# Nanobody swaps against the tape measure chaperone

Target, the tape measure chaperone: MAKFKIRIGGELPSFKLPVTFTCPDGKDATINMTVKHHSTDEMKEFYESEEKAPKGNVDFIRFMAEGWDLDEEFTDENISWLCSHYPSFVMALPQTYMAALAGHRAKV

Starting nanobody, numbered sequentially: QVQLQESGGGLVQPGGSLRLSCAASGDIRSFFIMGWYRQSPGKQRELVATINGRGAKNHVYSVKGRFTISRENAKNAWYLQMNSLKPEDTGVYYCHALTFSAPNSWGQGTQVTVSS

Folding the sequences together gives this model.
Amino acid sequence: MAKFKIRIGGELPSFKLPVTFTCPDGKDATINMTVKHHSTDEMKEFYESEEKAPKGNVDFIRFMAEGWDLDEEFTDENISWLCSHYPSFVMALPQTYMAALAGHRAKV
Amino acid sequence: QVQLQESGGGLVQPGGSLRLSCAASGDIRSFFIMGWYRQSPGKQRELVATINGRGAKNHVYSVKGRFTISRENAKNAWYLQMNSLKPEDTGVYYCHALTFSAPNSWGQGTQVTVSS
């Protein structure tokens, strides 16, 4: 695997992120997300901007992610369905994402 | 370091209501997402509801229509309004939040007991 090379001022590539969460039946599931590499400033802008219109689950997921390995397409409708039926995913994605951005990924 | 403190638990009859509060020592606008969890006797801690920094709410199936998560920026707090309480809702309730700069934060928990 080629070593990642830091380039000041360059665009950072999206990366794969396995997100594991507990389903209603008590078993774990994993979705391999394709997530965006946000800077700390971009993270702050998302949550410090004035809230002038309702923001839903789709905006939240799309802020972090641009794809997944599910058979279904990565669409607003399918994202909304996933969030409404698997609330544990809605918590697991940001937990895993924030750890990845901070370099605190779990080993194993 | 952000500290979280739950309050509002207690003993209530079936069908009753409680409102839990989670007060934060830091500005709650800096949180990415917050969740309420509960732990019933002999069971593992389970997610109950989430609210993200932009106000999107999610509730697990067992509490939909009965519980409502919310936030109030002016009071720097999150809430869990619990209506139509059942004995199976008995447990210790925890708030849990993610920040941009700190590890996961947990409160100490507040006991909710639903019994006649």
């Amino acid at each position: 695997m080629a070593k990642f090379k830091i380039r000041i001022g360059g665009e950072l590539p999206s990366f794969k992120l396995p997100v594991t969460f507990t389903c209603p039946d008590g078993k774990d599931a994993t979705i391999n997300m394709t997530v965006k590499h946000h800077s700390t400033d971009e993270m702050k802008e998302f949550y410090e901007s004035e809230e002038k219109a309702p923001k839903g689950n789709v905006d939240f997921i799309r802020f972090m992610a641009e794809g997944w390995d599910l058979d279904e397409e990565f669409t607003d409708e399918n994202i909304s369905w996933l969030c409404s039926h698997y609330p544990s995913f809605v918590m697991a994605l940001p937990q895993t994402y924030m750890a990845a951005l901070a370099g605190h990924r779990a080993k194993v | 370091q952000v500290q979280l403190q739950e309050s509002g638990g207690g003993l209530v009859q079936p069908g009753g209501s409680l409102r839990l509060s989670c007060a934060a020592s830091g500005d709650i606008r800096s949180f990415f997402i917050m969740g309420w969890y509960r732990q019933s006797p002999g069971k593992q801690r389970e997610l109950v509801a989430t609210i993200n920094g932009r106000g999107a709410k999610n509730h697990v199936y067992s509490v939909k229509g009965r519980f409502t998560i919310s936030r109030e920026n002016a009071k720097n707090a999150w809430y869990l309004q619990m209506n139509s309480l059942k004995p199976e809702d008995t447990g210790v309730y925890y708030c849990h939040a993610l920040t941009f700069s700190a590890p996961n934060s947990w409160g100490q928990g507040t006991q909710v007991t639903v019994s006649s």

Nothing here was measured: all structures and effects on binding are computed.

## Step 1: G35D

G35, in the binder's CDR1, only grazes target M91. What does aspartate do here?

Prediction: Binding is computed to weaken sharply, and no reliable pose emerges. There may be little room for a side chain, especially a charged one.

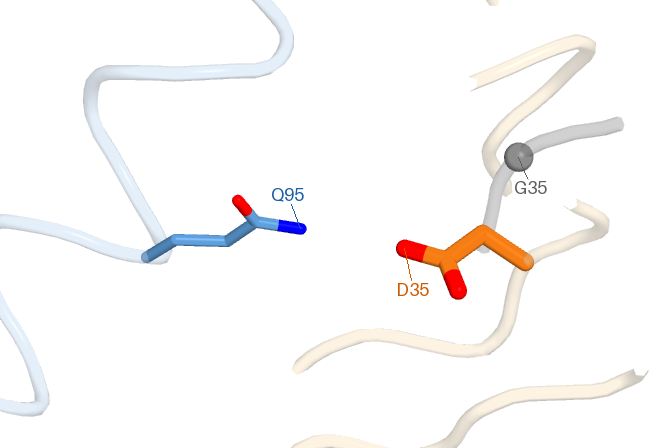
G35D near target Q95, with the old residue gray, the new one orange and the target blue. The close-ups each come from a single predicted structure, whose polar contacts are dashed; the text follows the consensus of the predictions, so the two can differ.

## Step 2: G53D

Binder G53, in CDR2, has no consistent target contact. Can it take aspartate?

Prediction: The variant ranks far lower, with its placement uncertain. A carboxylate may be poorly accommodated beside the target's nearby aromatic rings.

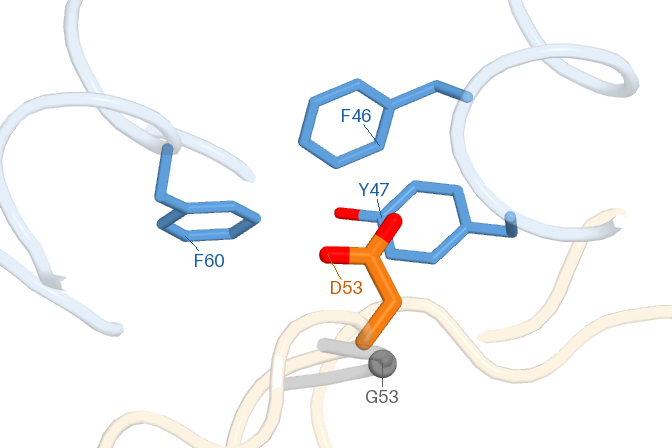
G53D overlaid on the parent's pose, with target F46, Y47 and F60.

## Step 3: L98N

In CDR3, binder L98 rests against target P94 and Q95. How does a polar residue of similar size compare?

Prediction: Predicted affinity decreases greatly, and the pose is unreliable. Leucine's nonpolar surface probably matters here.

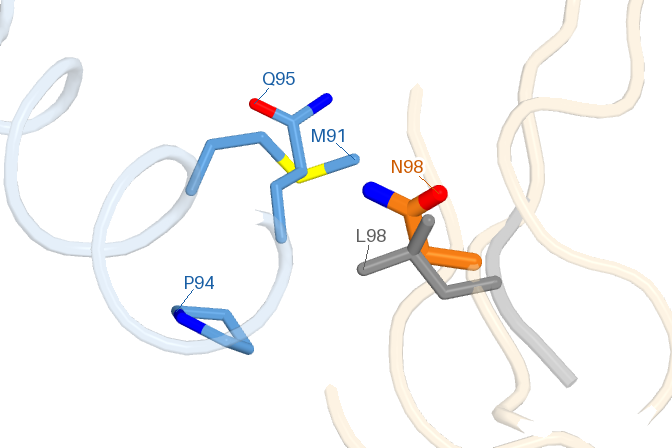
L98N overlaid on the parent's pose, with target M91, P94 and Q95.

## Step 4: G55N

Binder G55, in CDR2, makes no lasting contact with the target. What does adding an amide change?

Prediction: The rank is essentially unchanged, and the parent stays. N55 also remains off the target, which may explain the tolerance, though binder N104 gains a hydrogen bond to target Q95.

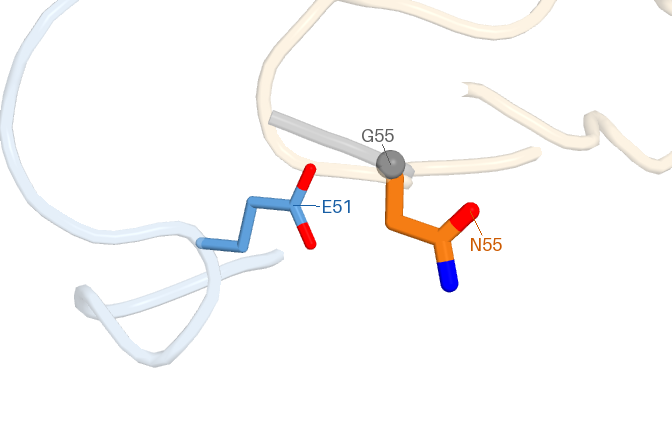
G55N near target E51.

## Step 5: R29Y

Binder R29, in CDR1, just brushes target Y47. What happens with tyrosine?

Prediction: The swap is computed to be unfavorable. Y29 finds no stable contact. Binder N104 gains a hydrogen bond to target Q95, while binder K64 loses one to the backbone of target S84. These distant shifts offer no clear explanation.

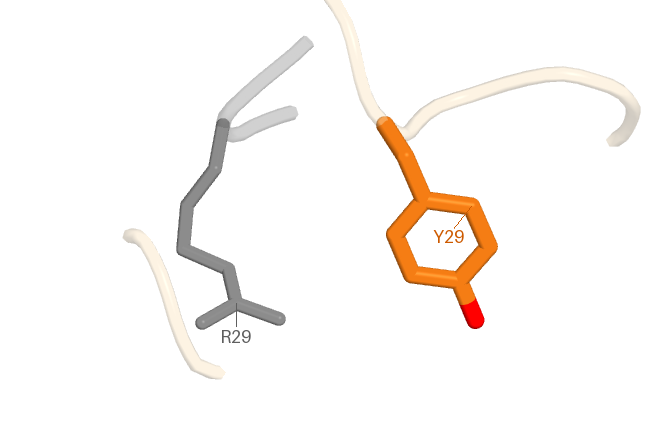
R29Y with the parent overlaid on the new pose, and no target residue close enough to show.

## Step 6: N58Y

Binder N58, in CDR2, hydrogen-bonds to target N57 and lies against target V90. How does an aromatic ring fare?

Prediction: It is predicted to weaken binding greatly, leaving no dependable pose. Tyrosine may be too large for the site.

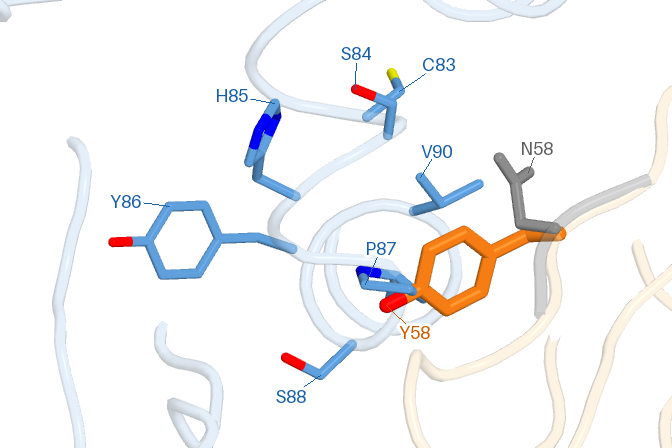
N58Y overlaid on the parent's pose, with target C83, S84, P87 and V90.

## Step 7: F32M

Binder F32, in CDR1, sits among target M43, F46, Y47, F60, F63, M64, P94 and M98. What follows from trading its ring for methionine?

Prediction: The variant is predicted to bind more tightly and becomes the parent. M32 keeps these contacts except target F46 and F63. Binder R54 gains target P54, while binder I33 loses target P94. A flexible nonpolar chain may fit this hydrophobic pocket more comfortably than a rigid ring.

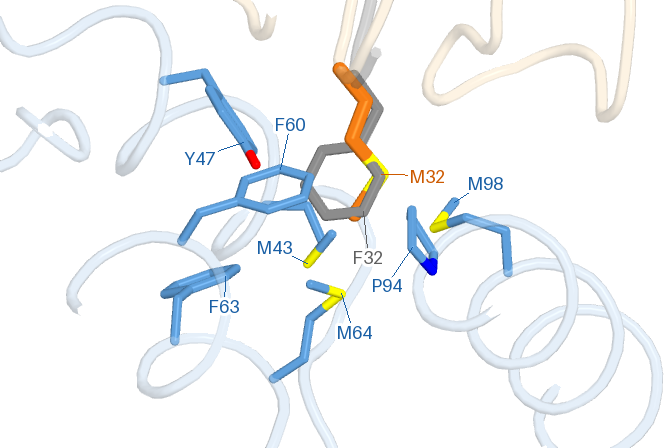
F32M among target M43, Y47, F60, F63, M64, P94 and M98.

## Step 8: N58R

In the F32M parent, binder N58 hydrogen-bonds to target N57 and touches target P87. What about arginine?

Prediction: This ranks far lower, without a trustworthy pose. A long, charged chain probably fits poorly against this partly nonpolar surface.

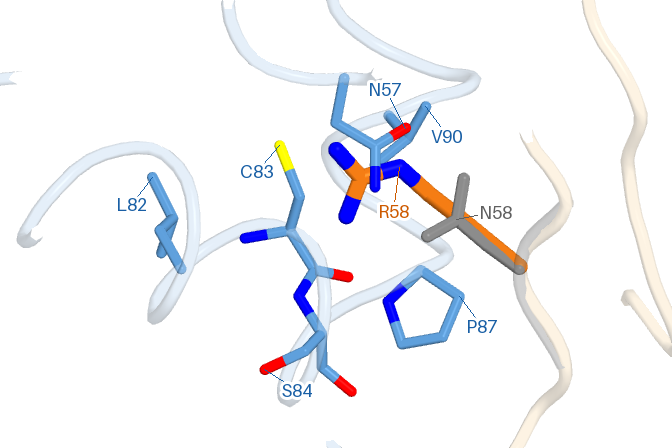
N58R overlaid on the parent's pose, with target N57, C83, P87 and V90.

## Step 9: N58L

Binder N58 still meets target N57 and P87. How does nonpolar leucine compare?

Prediction: The swap is computed to be strongly unfavorable, and the pose is uncertain. Leucine cannot make the side-chain hydrogen bond, and its forked tip may crowd the site.

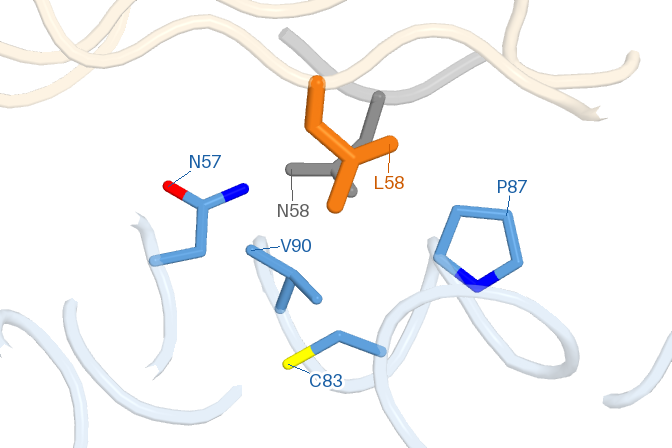
N58L near target N57, C83, P87 and V90.

## Step 10: F100R

Binder F100, in CDR3, lies against target M43, Y47 and M98. Can arginine stand in?

Prediction: A steep decrease in affinity is predicted, with no convincing pose. The swap likely puts a charge where methionines and a tyrosine favor a nonpolar partner.

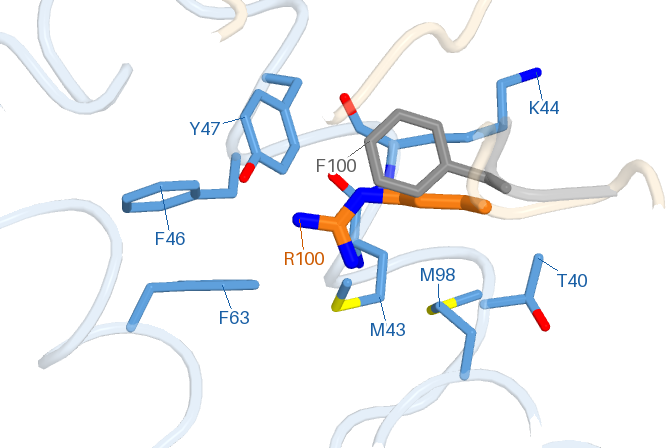
F100R overlaid on the parent's pose, with target M43, K44, Y47 and M98.

## Step 11: R54Y

Binder R54, in CDR2, hydrogen-bonds to the backbone of target Y47 and touches target A53 and P54. What does tyrosine do here?

Prediction: The variant is predicted to bind more weakly. Y54 contacts target F46, Y47 and P54 but lacks the hydrogen bond, a loss that ring packing apparently does not repay.

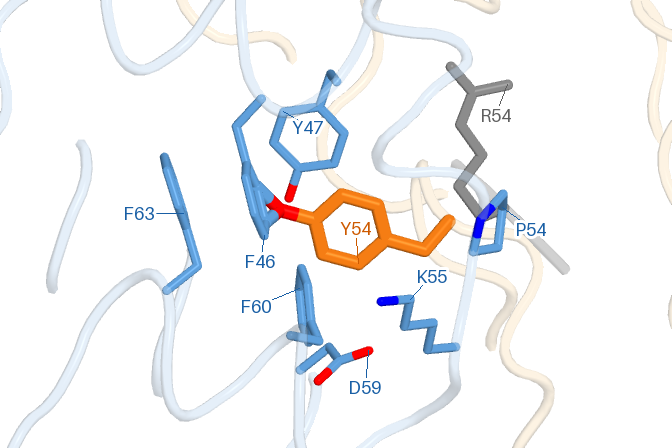
R54Y beside target F46, Y47, P54 and K55.

## Step 12: N58W

What happens if tryptophan replaces binder N58, next to target N57 and P87?

Prediction: Predicted affinity decreases sharply, and no pose is well supported. Together with tyrosine, arginine and leucine, this suggests that space is tight.

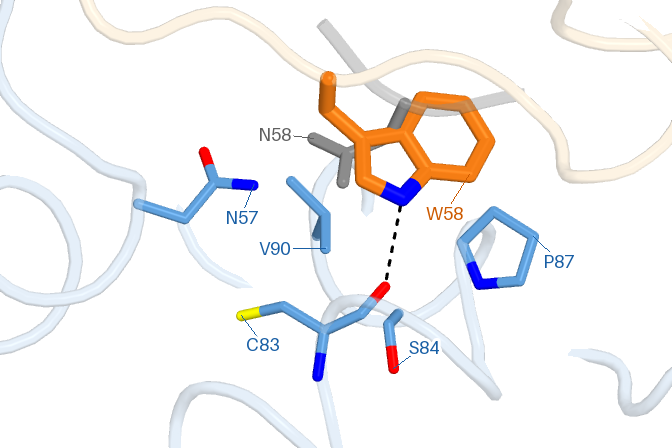
N58W near target N57, C83, P87 and V90.

## Step 13: L98N

Binder L98 still contacts target P94 and Q95. How does asparagine fare now that the parent carries F32M?

Prediction: It again ranks far lower. This time N98 hydrogen-bonds to the backbone of target P94 and touches target Q95 and M98. Binder I33, N58 and H96 also gain contacts with target P94, V90 and Q95, respectively. These gains do not explain the drop, but partly burying an amide may cost more than they return.

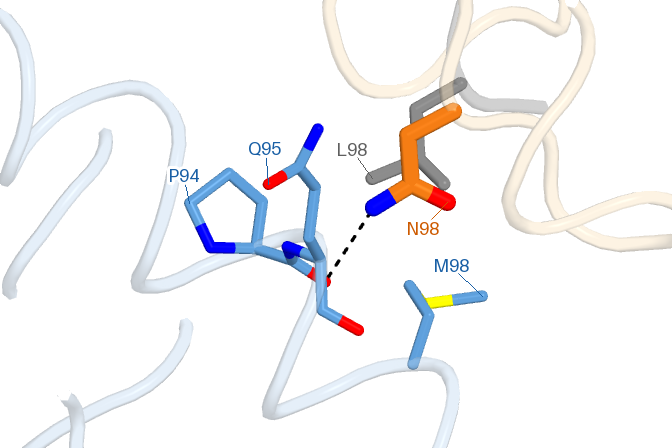
L98N beside target P94, Q95 and M98.

## Step 14: N52T

Binder N52, in CDR2, leans on target F60. What does threonine change?

Prediction: The swap is predicted to strengthen binding and joins F32M in the parent. T52 keeps the contact with target F60. Binder F100 gains target K44, while binder M32 loses target F60 and M64. Threonine's methyl group may suit the aromatic neighbor better than an amide does.

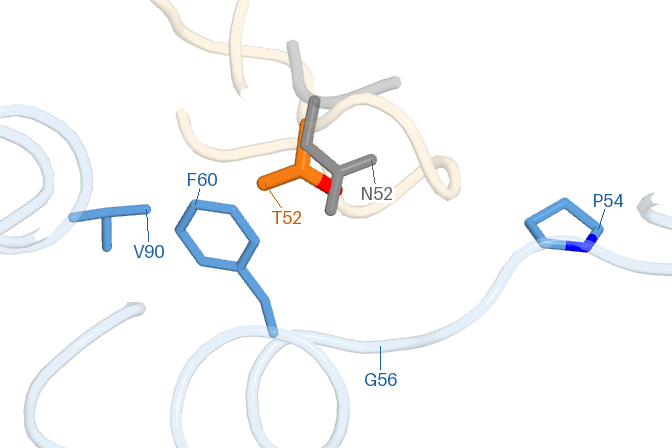
N52T near target P54, G56, F60 and V90.

## Step 15: G53H

Binder G53 has no regular target partner in this parent. What does histidine bring?

Prediction: Predicted affinity stays about level, so the parent is retained. H53 lies against target Y47 and hydrogen-bonds to its backbone, while binder F100 loses target K44. The new interactions may only offset the cost of replacing glycine.

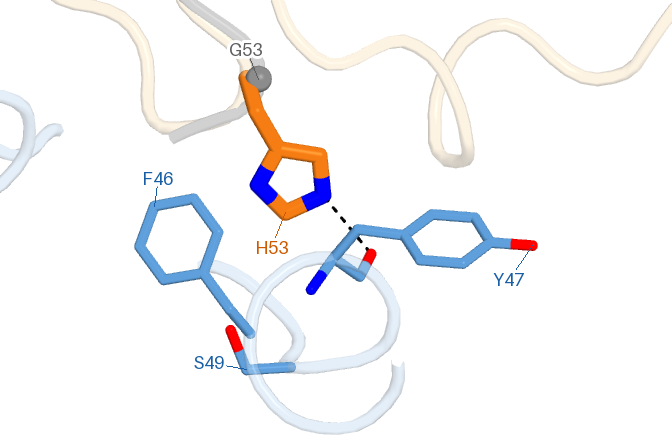
G53H beside target F46, Y47 and S49.

## Step 16: N58T

Binder N58 hydrogen-bonds to target N57 and touches target P87. How does threonine compare?

Prediction: Predicted affinity increases, and N58T is carried forward. T58 gives up the hydrogen bond and nestles against target P87 and V90. Binder S30 gains a hydrogen bond to target E48. Binder M32 trades packing against target M43 and Y47 for target F60, and its backbone now bonds to target Y47. Compact threonine probably fits where the longer replacements could not.

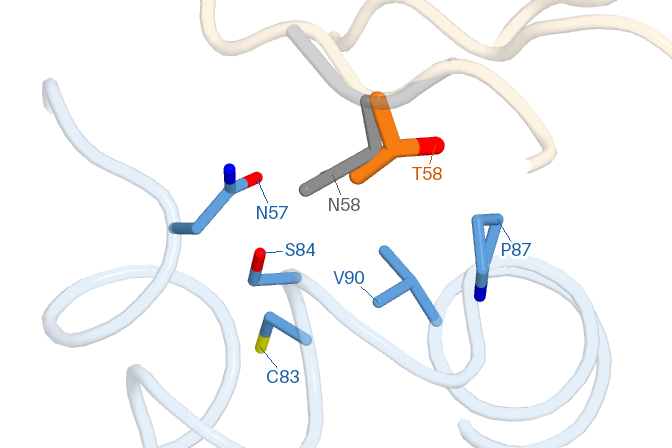
N58T near target N57, C83, P87 and V90.

## Step 17: G53I

The backbone of binder G53 now hydrogen-bonds to target Y47. What happens with isoleucine?

Prediction: This is computed to be unfavorable. I53 touches target F46 and Y47, but the hydrogen bond disappears. So do those from binder S30 to target E48 and binder M32 to target Y47, along with M32's contact with target F63. The branched side chain may disturb how the loops seat without offering a bond of its own, as histidine did.

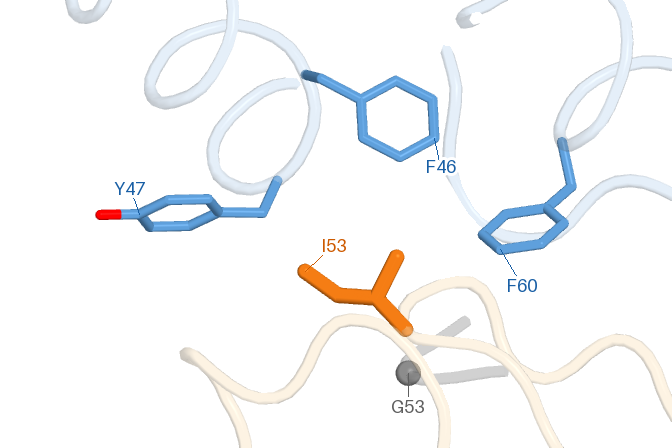
G53I beside target F46, Y47 and F60.

## Step 18: T50M

Binder T50, in CDR2, sits against target M91. How does the longer methionine fare?

Prediction: It is predicted to weaken binding severely, and no credible pose is found. The extra length may crowd an already close contact.

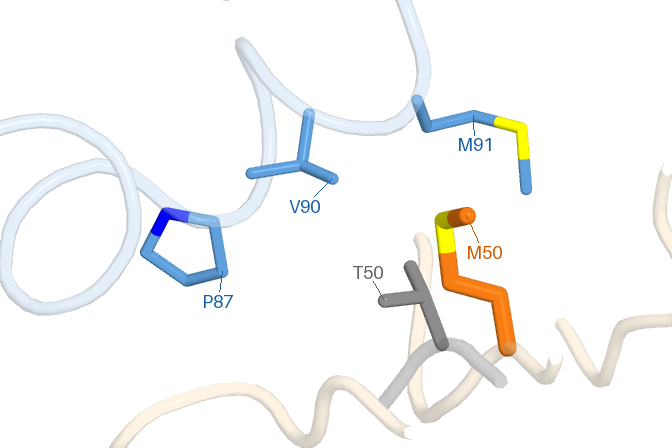
T50M overlaid on the parent's pose, with target P87, V90 and M91.

## The resulting design

The best design carries F32M+N52T+N58T. It ranks far higher than the start, and its interface is predicted with confidence.

Final sequence: QVQLQESGGGLVQPGGSLRLSCAASGDIRSFMIMGWYRQSPGKQRELVATITGRGAKTHVYSVKGRFTISRENAKNAWYLQMNSLKPEDTGVYYCHALTFSAPNSWGQGTQVTVSS

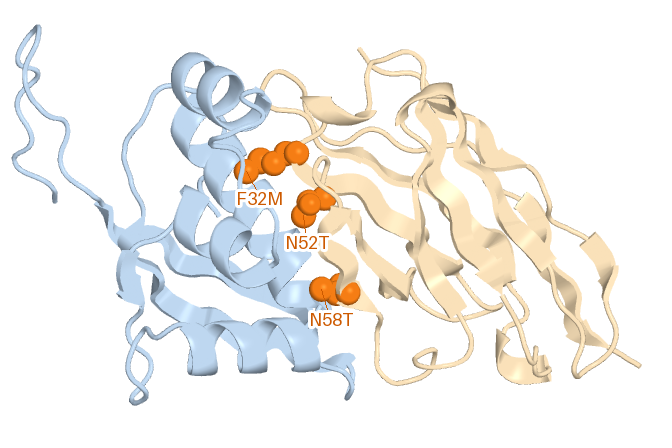
The final complex, with the target pale blue, the binder pale orange and the changed side chains as orange spheres.

## What this target wants

The predictions favor a nonpolar core. Binder M32 reaches target F60, F63, M64, P94 and M98, with binder I33 alongside on target F60, V90, M91 and P94. In CDR3, L98 covers target P94 and Q95, and F100 covers target M43, K44, Y47, F63 and M98. Methionine is preferred to phenylalanine at binder position 32.

In CDR2, they favor compact threonines: T50 against target M91, T52 against target F60, and T58 against target P87 and V90. Glycine suits binder position 53, though histidine is tolerated.

Polar contacts line the rim. Binder R29 and R54, both preferred to tyrosine, form modelled salt bridges with target E50, and R54 also bonds to the backbone of target Y47 and E48.

On the binder, the predictions argue against aspartate at 35 or 53, isoleucine at 53, long or bulky side chains at 50 and 58, and polar or charged replacements for L98 and F100. Extra contacts alone do not ensure higher predicted affinity.